# A nanobody against a STAS/SEC14 domain-containing protein

## The starting interface

The target is a STAS/SEC14 domain-containing protein from Alphaproteobacteria, possibly a single domain of it.

Target sequence: MPLYWTIDSRQQLVVVTAEGDVTRADVDDYLDAIEGGGAVAYRKLCDGRAGSLVMTHDEMMAVAVRFRSYHHRPVGALAIVLPHDKAEPVARMLGILASAERPLKLFTSLAPAQRWIDSLVPAQ

Starting nanobody: QVQLVEYGGGSVQAGGYLRLSCVASGSISLFILVGWYRQAPGKERELVASITRSGGLDYADSVKGRFTISRDNAKNTVYLQMNSLKPEDTAVYYCAALDIYEDGRFYWGQGTQVTVSS

Backbone model:
Amino acid sequence: MPLYWTIDSRQQLVVVTAEGDVTRADVDDYLDAIEGGGAVAYRKLCDGRAGSLVMTHDEMMAVAVRFRSYHHRPVGALAIVLPHDKAEPVARMLGILASAERPLKLFTSLAPAQRWIDSLVPAQ
Amino acid sequence: QVQLVEYGGGSVQAGGYLRLSCVASGSISLFILVGWYRQAPGKERELVASITRSGGLDYADSVKGRFTISRDNAKNTVYLQMNSLKPEDTAVYYCAALDIYEDGRFYWGQGTQVTVSS
């Protein structure tokens, strides 16, 4: 399984870990869990250091269309942890998604990402 | 700390052209992605075009073949050449850049109005 996540309703926090090739179907499964669990507004910490996105441009656009379907609801902050050499495919996806109102940051290590996420006020 | 300023907006008739410029206060070569976004009244903001540091390009389907993004690192400027303009291109156009070296966030310009009359 290339994506693993936990949803913590007490902290309003989603923690995601990527290991291996992450497909469109993997992202869709994650988004189904977030939507079904009422966690769209939760803060999200994604550790992608061991993962790689394997999506075409059309698949990235389909994910972006799905994210836009949340535009009438608060969308929680996103911290993504990636080494520099894996950042461009994710940056392209984030560029497609940047129309969404949310705090968003990229990091190269987990500790600063955790500190930033911890500094944010959870959405209601 | 980074500032982005858009120039070149204005009014043109359908079929016309405009060239937008986005000037950065720092080096644009340090951004992993720079791009142009637009927001029409009553609509969500959408990506128009982006270019990565390595030269990877993305365009919205609605502008492919009509718009071209480019950058000039020496001038710290990103351009959007808009040809064959249509009334549906009417929007405020924003420049944005994603930094991964200082604080890993998007920086946004103030926007410039583009109006295309039929």

Numbering runs sequentially along each chain, not by an antibody scheme. All structures and outcomes here are computed predictions, not measurements.

The nanobody lies across a helical stretch of the target, Ala87 to Ser99, and a neighboring strand. CDR1 rests on the helix, CDR2 makes polar contacts with target Glu88, Arg92 and His57, and CDR3 reaches target His84 and the strand at Leu106. Framework residues cover target Gly95 and Ala98.

Each step alters the incumbent, the best design so far. Changed residues are always the binder's, and the residues they touch are the target's.

## CDR1 and CDR3 along the helix and strand

Step 1 puts leucine in place of Ile32, which touches Ala87, Glu88 and Ala91, and phenylalanine in place of Ile100, which touches His84 and Leu106. Predicted binding improves, and this design becomes the incumbent. Leu32 keeps both alanines, while Phe100 adds Leu82, Ala87, Phe107 and Thr108. The ring plausibly fills more of the space between helix and strand, though neither change is tested alone.

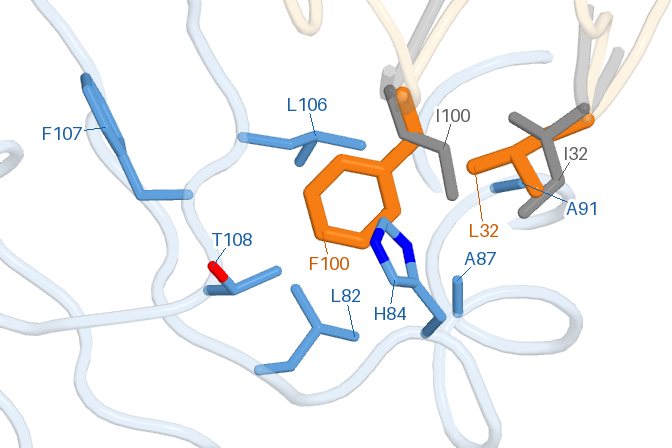
Leucine at 32 and phenylalanine at 100 near target Ala87, Ala91 and Leu106, with old side chains gray, new ones orange and target residues blue. In every panel, a dashed line is a polar contact in that particular model; the text counts only contacts that most of the models share.

Step 2 tries isoleucine in place of Leu98, which lies against Ala91, Leu94 and Leu106. The modelled grip is about the same, so the incumbent stays. Ile98 retains only Leu106, but hydrogen bonds gained elsewhere may offset the thinner packing.

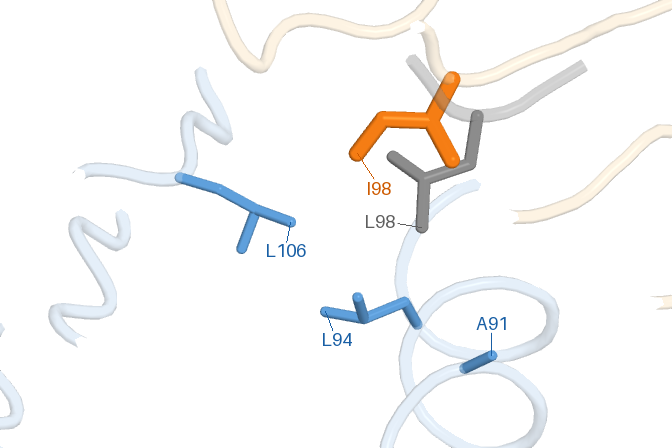
Isoleucine at 98 with target Ala91, Leu94 and Leu106.

Step 3 brings valine in place of Leu32, which sits on Ala87 and Ala91, and proline in place of Leu33, which sits on Ala91 and Gly95. This binder is expected to stick far worse than the incumbent. The prediction cannot place it reliably, leaving no contacts to interpret. Proline may distort CDR1, but valine could share the blame.

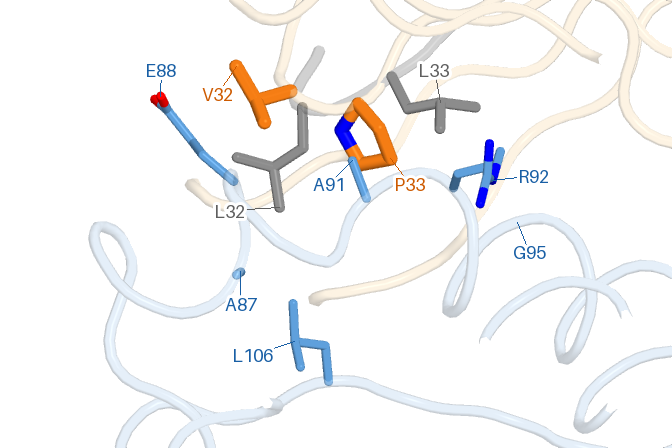
Valine at 32 and proline at 33 with target Ala87, Ala91 and Gly95.

Step 4 combines aspartate in place of Thr52, which hydrogen-bonds to Glu88 and touches Arg92, with tryptophan in place of Leu98, the partner of Ala91, Leu94 and Leu106. Predicted binding deteriorates sharply, again without a trustworthy pose. Charge repulsion from Glu88 and crowding by the tryptophan are both plausible causes.

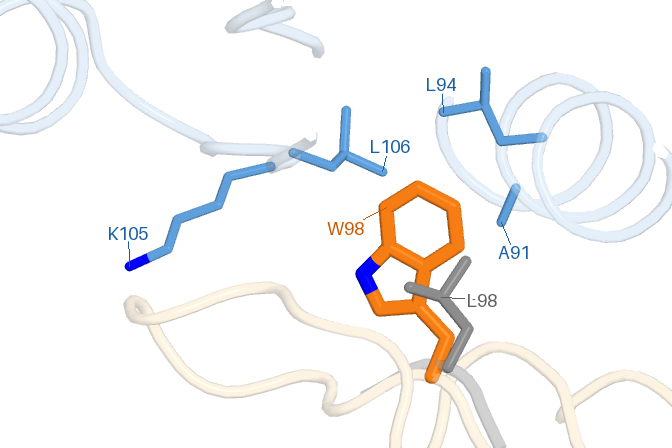
Tryptophan at 98 with target Ala91, Leu94 and Leu106.

Step 5 takes only proline in place of Leu33, which touches Ala91 and Gly95. Grafting it onto the incumbent greatly loosens the computed grip. Pro33 keeps Ala91 but loses Gly95. Proline is therefore costly by itself, perhaps because its rigid backbone and missing amide hydrogen unsettle the loop.

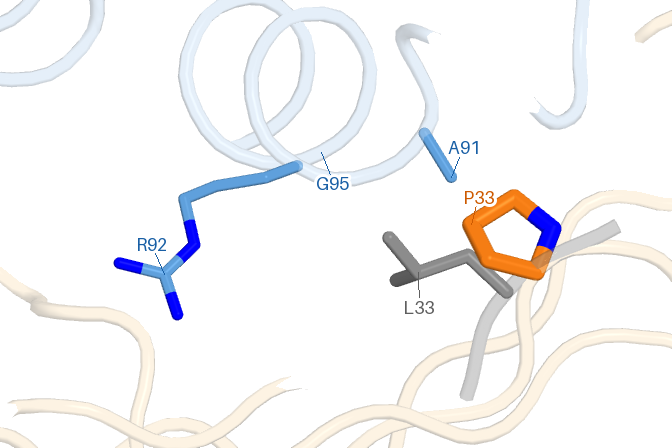
Proline at 33 with target Ala91, Arg92 and Gly95.

Step 6 sets asparagine in place of Leu98 and serine in place of Phe100, residues that together span Leu82, His84, Ala91, Leu94 and Leu106. The result is expected to stick far worse. Asn98 only grazes Leu94, and Ser100 keeps just Leu106. Small polar side chains probably leave this largely hydrophobic surface poorly covered.

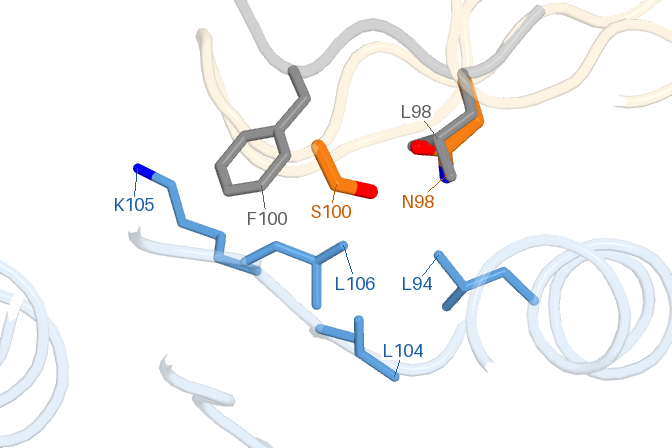
Asparagine at 98 and serine at 100 near target Leu94 and Leu106, with the old binder laid onto the new pose.

Step 7 uses phenylalanine in place of Leu98 and tyrosine in place of Phe100, on that same surface. Predicted binding deteriorates. Phe98 keeps leucine's partners, while Tyr100 loses Leu82, Phe107 and Thr108. The hydroxyl may fit badly, or the ring at 98 may displace its neighbor.

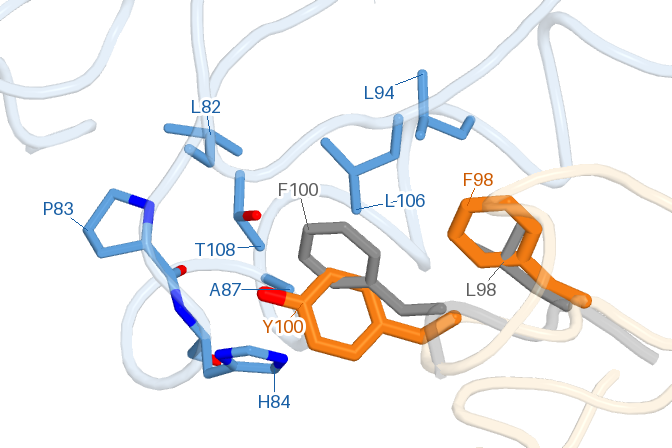
Phenylalanine at 98 and tyrosine at 100 with target Leu82, His84, Leu94 and Leu106.

Step 8 has threonine in place of Leu32 and glycine in place of Leu33, the pair covering Ala87, Ala91 and Gly95. The modelled grip loosens greatly, and no dependable pose emerges. Lost hydrophobic bulk and a more flexible loop could both contribute.

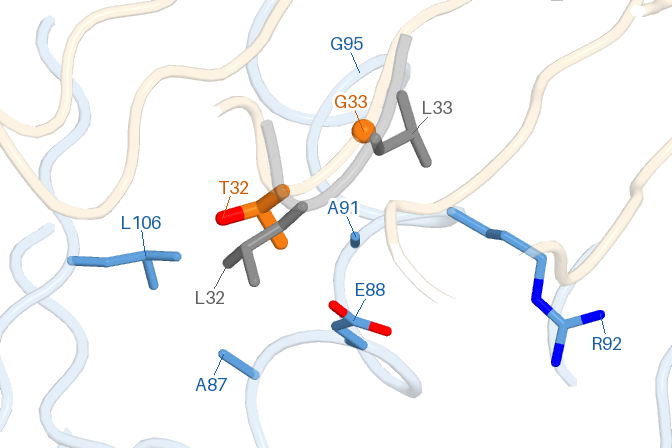
Threonine at 32 and glycine at 33 with target Ala87, Ala91 and Gly95.

## CDR2 and its neighbors on the helix

Step 9 puts valine in place of Leu33, on Ala91 and Gly95, and isoleucine in place of Thr52, which hydrogen-bonds to Glu88 and touches Arg92. This binder is predicted to stick better and becomes the incumbent. Val33 keeps Gly95, while Ile52 gives up the hydrogen bond and lies against Ala91 and Arg92. The two seem to share the helix surface well, though new framework hydrogen bonds to target His72 and Ala98 may also help.

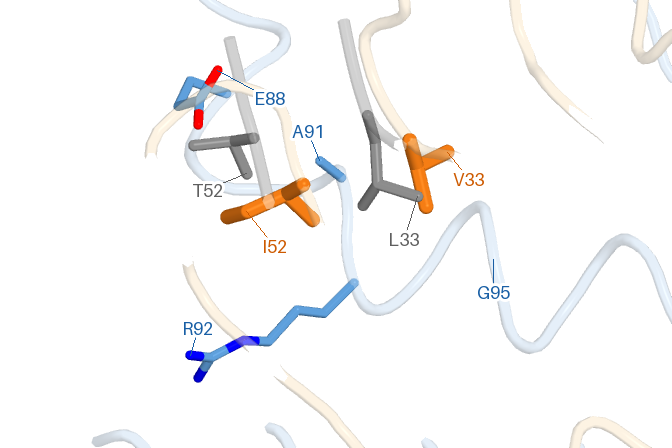
Valine at 33 and isoleucine at 52 with target Glu88, Ala91, Arg92 and Gly95.

Step 10 tries methionine in place of Leu57, which only brushes Arg92. Predicted binding holds steady, and the incumbent stays. Methionine makes equally little contact, suggesting that this side chain contributes little.

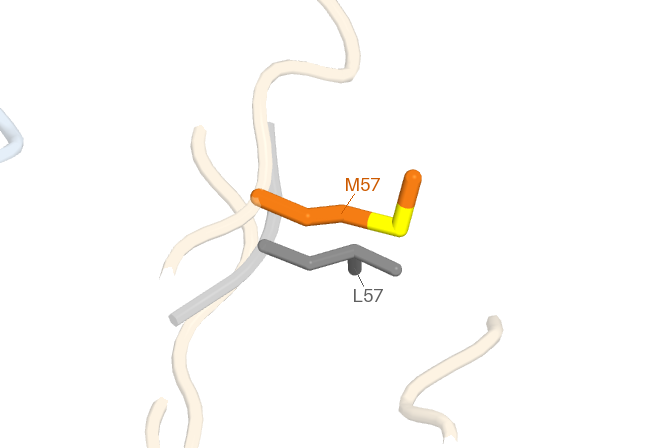
Methionine at 57, with no target residue close enough to be drawn.

Step 11 pairs methionine in place of Leu32, now on Ala87, Glu88 and Ala91, with leucine in place of Gly104, whose backbone hydrogen-bonds to that of Leu106. The computed grip loosens greatly. Met32 keeps the same partners, but Leu104 merely rests against Leu106, and framework bonds to target His72 and Ala98 disappear. Losing the backbone pairing is a likely cause, though the change at 104 is not isolated.

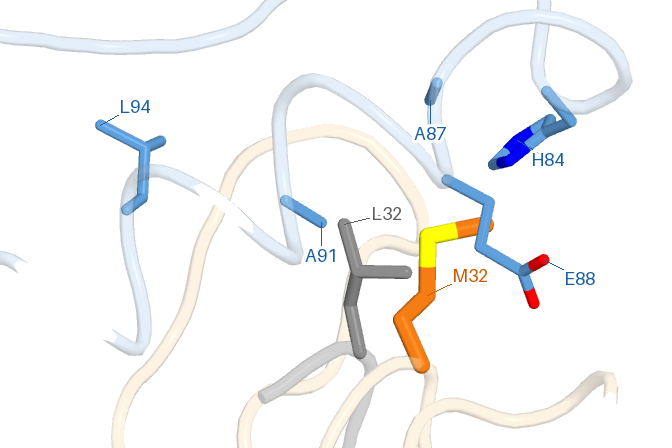
Methionine at 32 with target Ala87, Glu88 and Ala91.

Step 12 introduces leucine in place of Asp58. That aspartate began with a hydrogen bond to His57 and a salt bridge to Arg92, but in the incumbent it only skims Met61. The new binder is expected to stick better and takes over as incumbent. Leu58 nestles among His57, Met61, Arg92 and Ile96, and binder Glu46 gains a salt bridge to target Arg68. Hydrophobic packing apparently serves better here than a charge that has lost its partners.

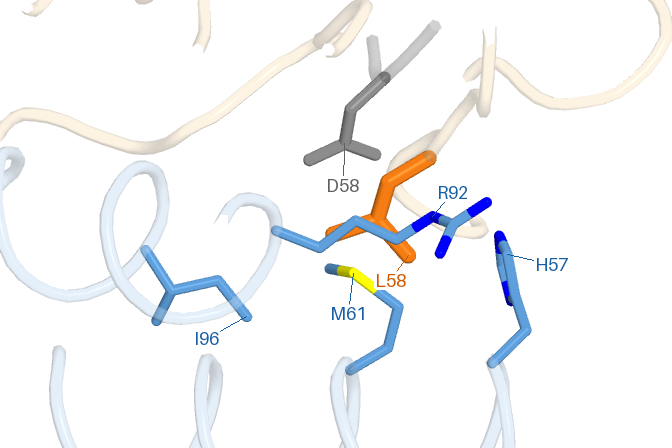
Leucine at 58 with target His57, Met61, Arg92 and Ile96.

Step 13 offers lysine in place of Arg53, which hardly reaches Glu88, and phenylalanine in place of Tyr59, whose backbone hydrogen-bonds to His57. Predicted binding holds steady, so neither is kept. Both contacts persist, as one might expect when one is marginal and the other does not use the side chain.

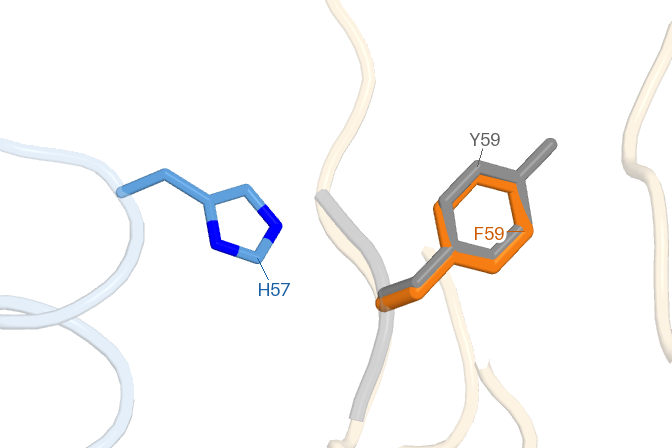
Phenylalanine at 59 with target His57.

## The strand edge and the helix beside it

Step 14 places valine in place of Ile52, which lies on Glu88, Ala91 and Arg92, and tyrosine in place of Gly104, the backbone partner of Leu106. The modelled grip loosens. Val52 loses Glu88. Tyr104 hydrogen-bonds to His84 and touches Leu106 and Thr108, but the backbone bond is gone. Its ring may also crowd binder Phe100 and Tyr101, which lose target Thr108 and His84 respectively.

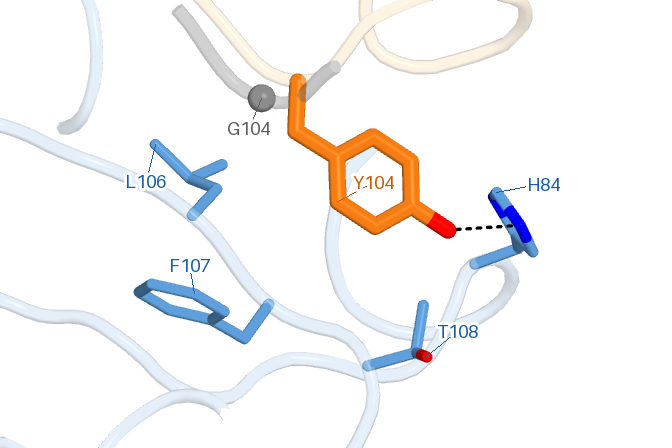
Tyrosine at 104 with target His84, Leu106 and Thr108.

Step 15 tests tyrosine in place of Leu98, now touching Leu94 and Leu106. This binder is expected to stick far worse. Tyr98 keeps both partners and even hydrogen-bonds to the Leu106 backbone, so local contacts do not explain the drop. Some framework contacts with target Arg68 and Ser99 vanish, suggesting that the larger ring shifts the whole nanobody.

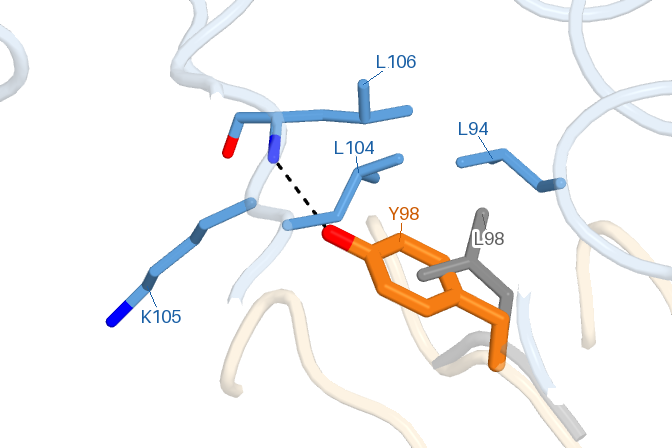
Tyrosine at 98 with target Leu94, Lys105 and Leu106.

Step 16 joins tyrosine in place of Ile52, on Glu88, Ala91 and Arg92, with histidine in place of Gly104, paired with Leu106. Predicted binding deteriorates sharply. Tyr52 keeps its partners, but His104 loses the backbone bond, and the same framework contacts disappear. Added bulk at either position could be responsible.

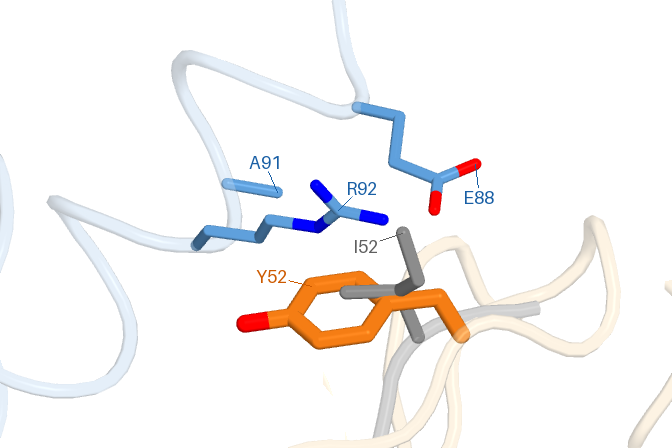
Tyrosine at 52 with target Glu88, Ala91 and Arg92.

## The resulting interface

The best design is the one from step 12, carrying Leu32, Val33, Ile52, Leu58 and Phe100. It is predicted to bind far better than the start, with a confidently modelled interface.

Final nanobody: QVQLVEYGGGSVQAGGYLRLSCVASGSISLFLVVGWYRQAPGKERELVASIIRSGGLLYADSVKGRFTISRDNAKNTVYLQMNSLKPEDTAVYYCAALDFYEDGRFYWGQGTQVTVSS

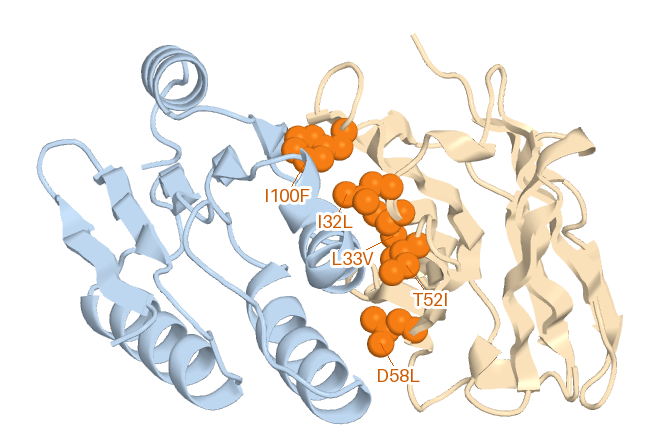
The final complex, with the target pale blue, the binder pale orange and side chains that differ from the start as orange spheres.

The predictions favor well-fitted hydrophobic side chains over this target's helix and strand. On the binder, that means leucine at 32, valine at 33 and isoleucine at 52 along target Ala87 to Gly95, and phenylalanine at 100 among target Leu82, His84 and Leu106, although these were gained in pairs. The clearest single gain is leucine at 58, against target Met61 and Ile96. Position 98 suits leucine or isoleucine beside target Leu106.

Glycine is favored at 104: every replacement, each made alongside another change, lost the backbone bond to target Leu106 and lowered predicted binding. Binder positions 53, 57 and 59 appear to tolerate conservative changes.

The predictions argue against proline at 33 and tyrosine at 98. On the weaker evidence of paired changes, they also discourage other aromatics at 98, small polar residues at 32, 98 or 100, glycine at 33, and aspartate at 52 next to target Glu88.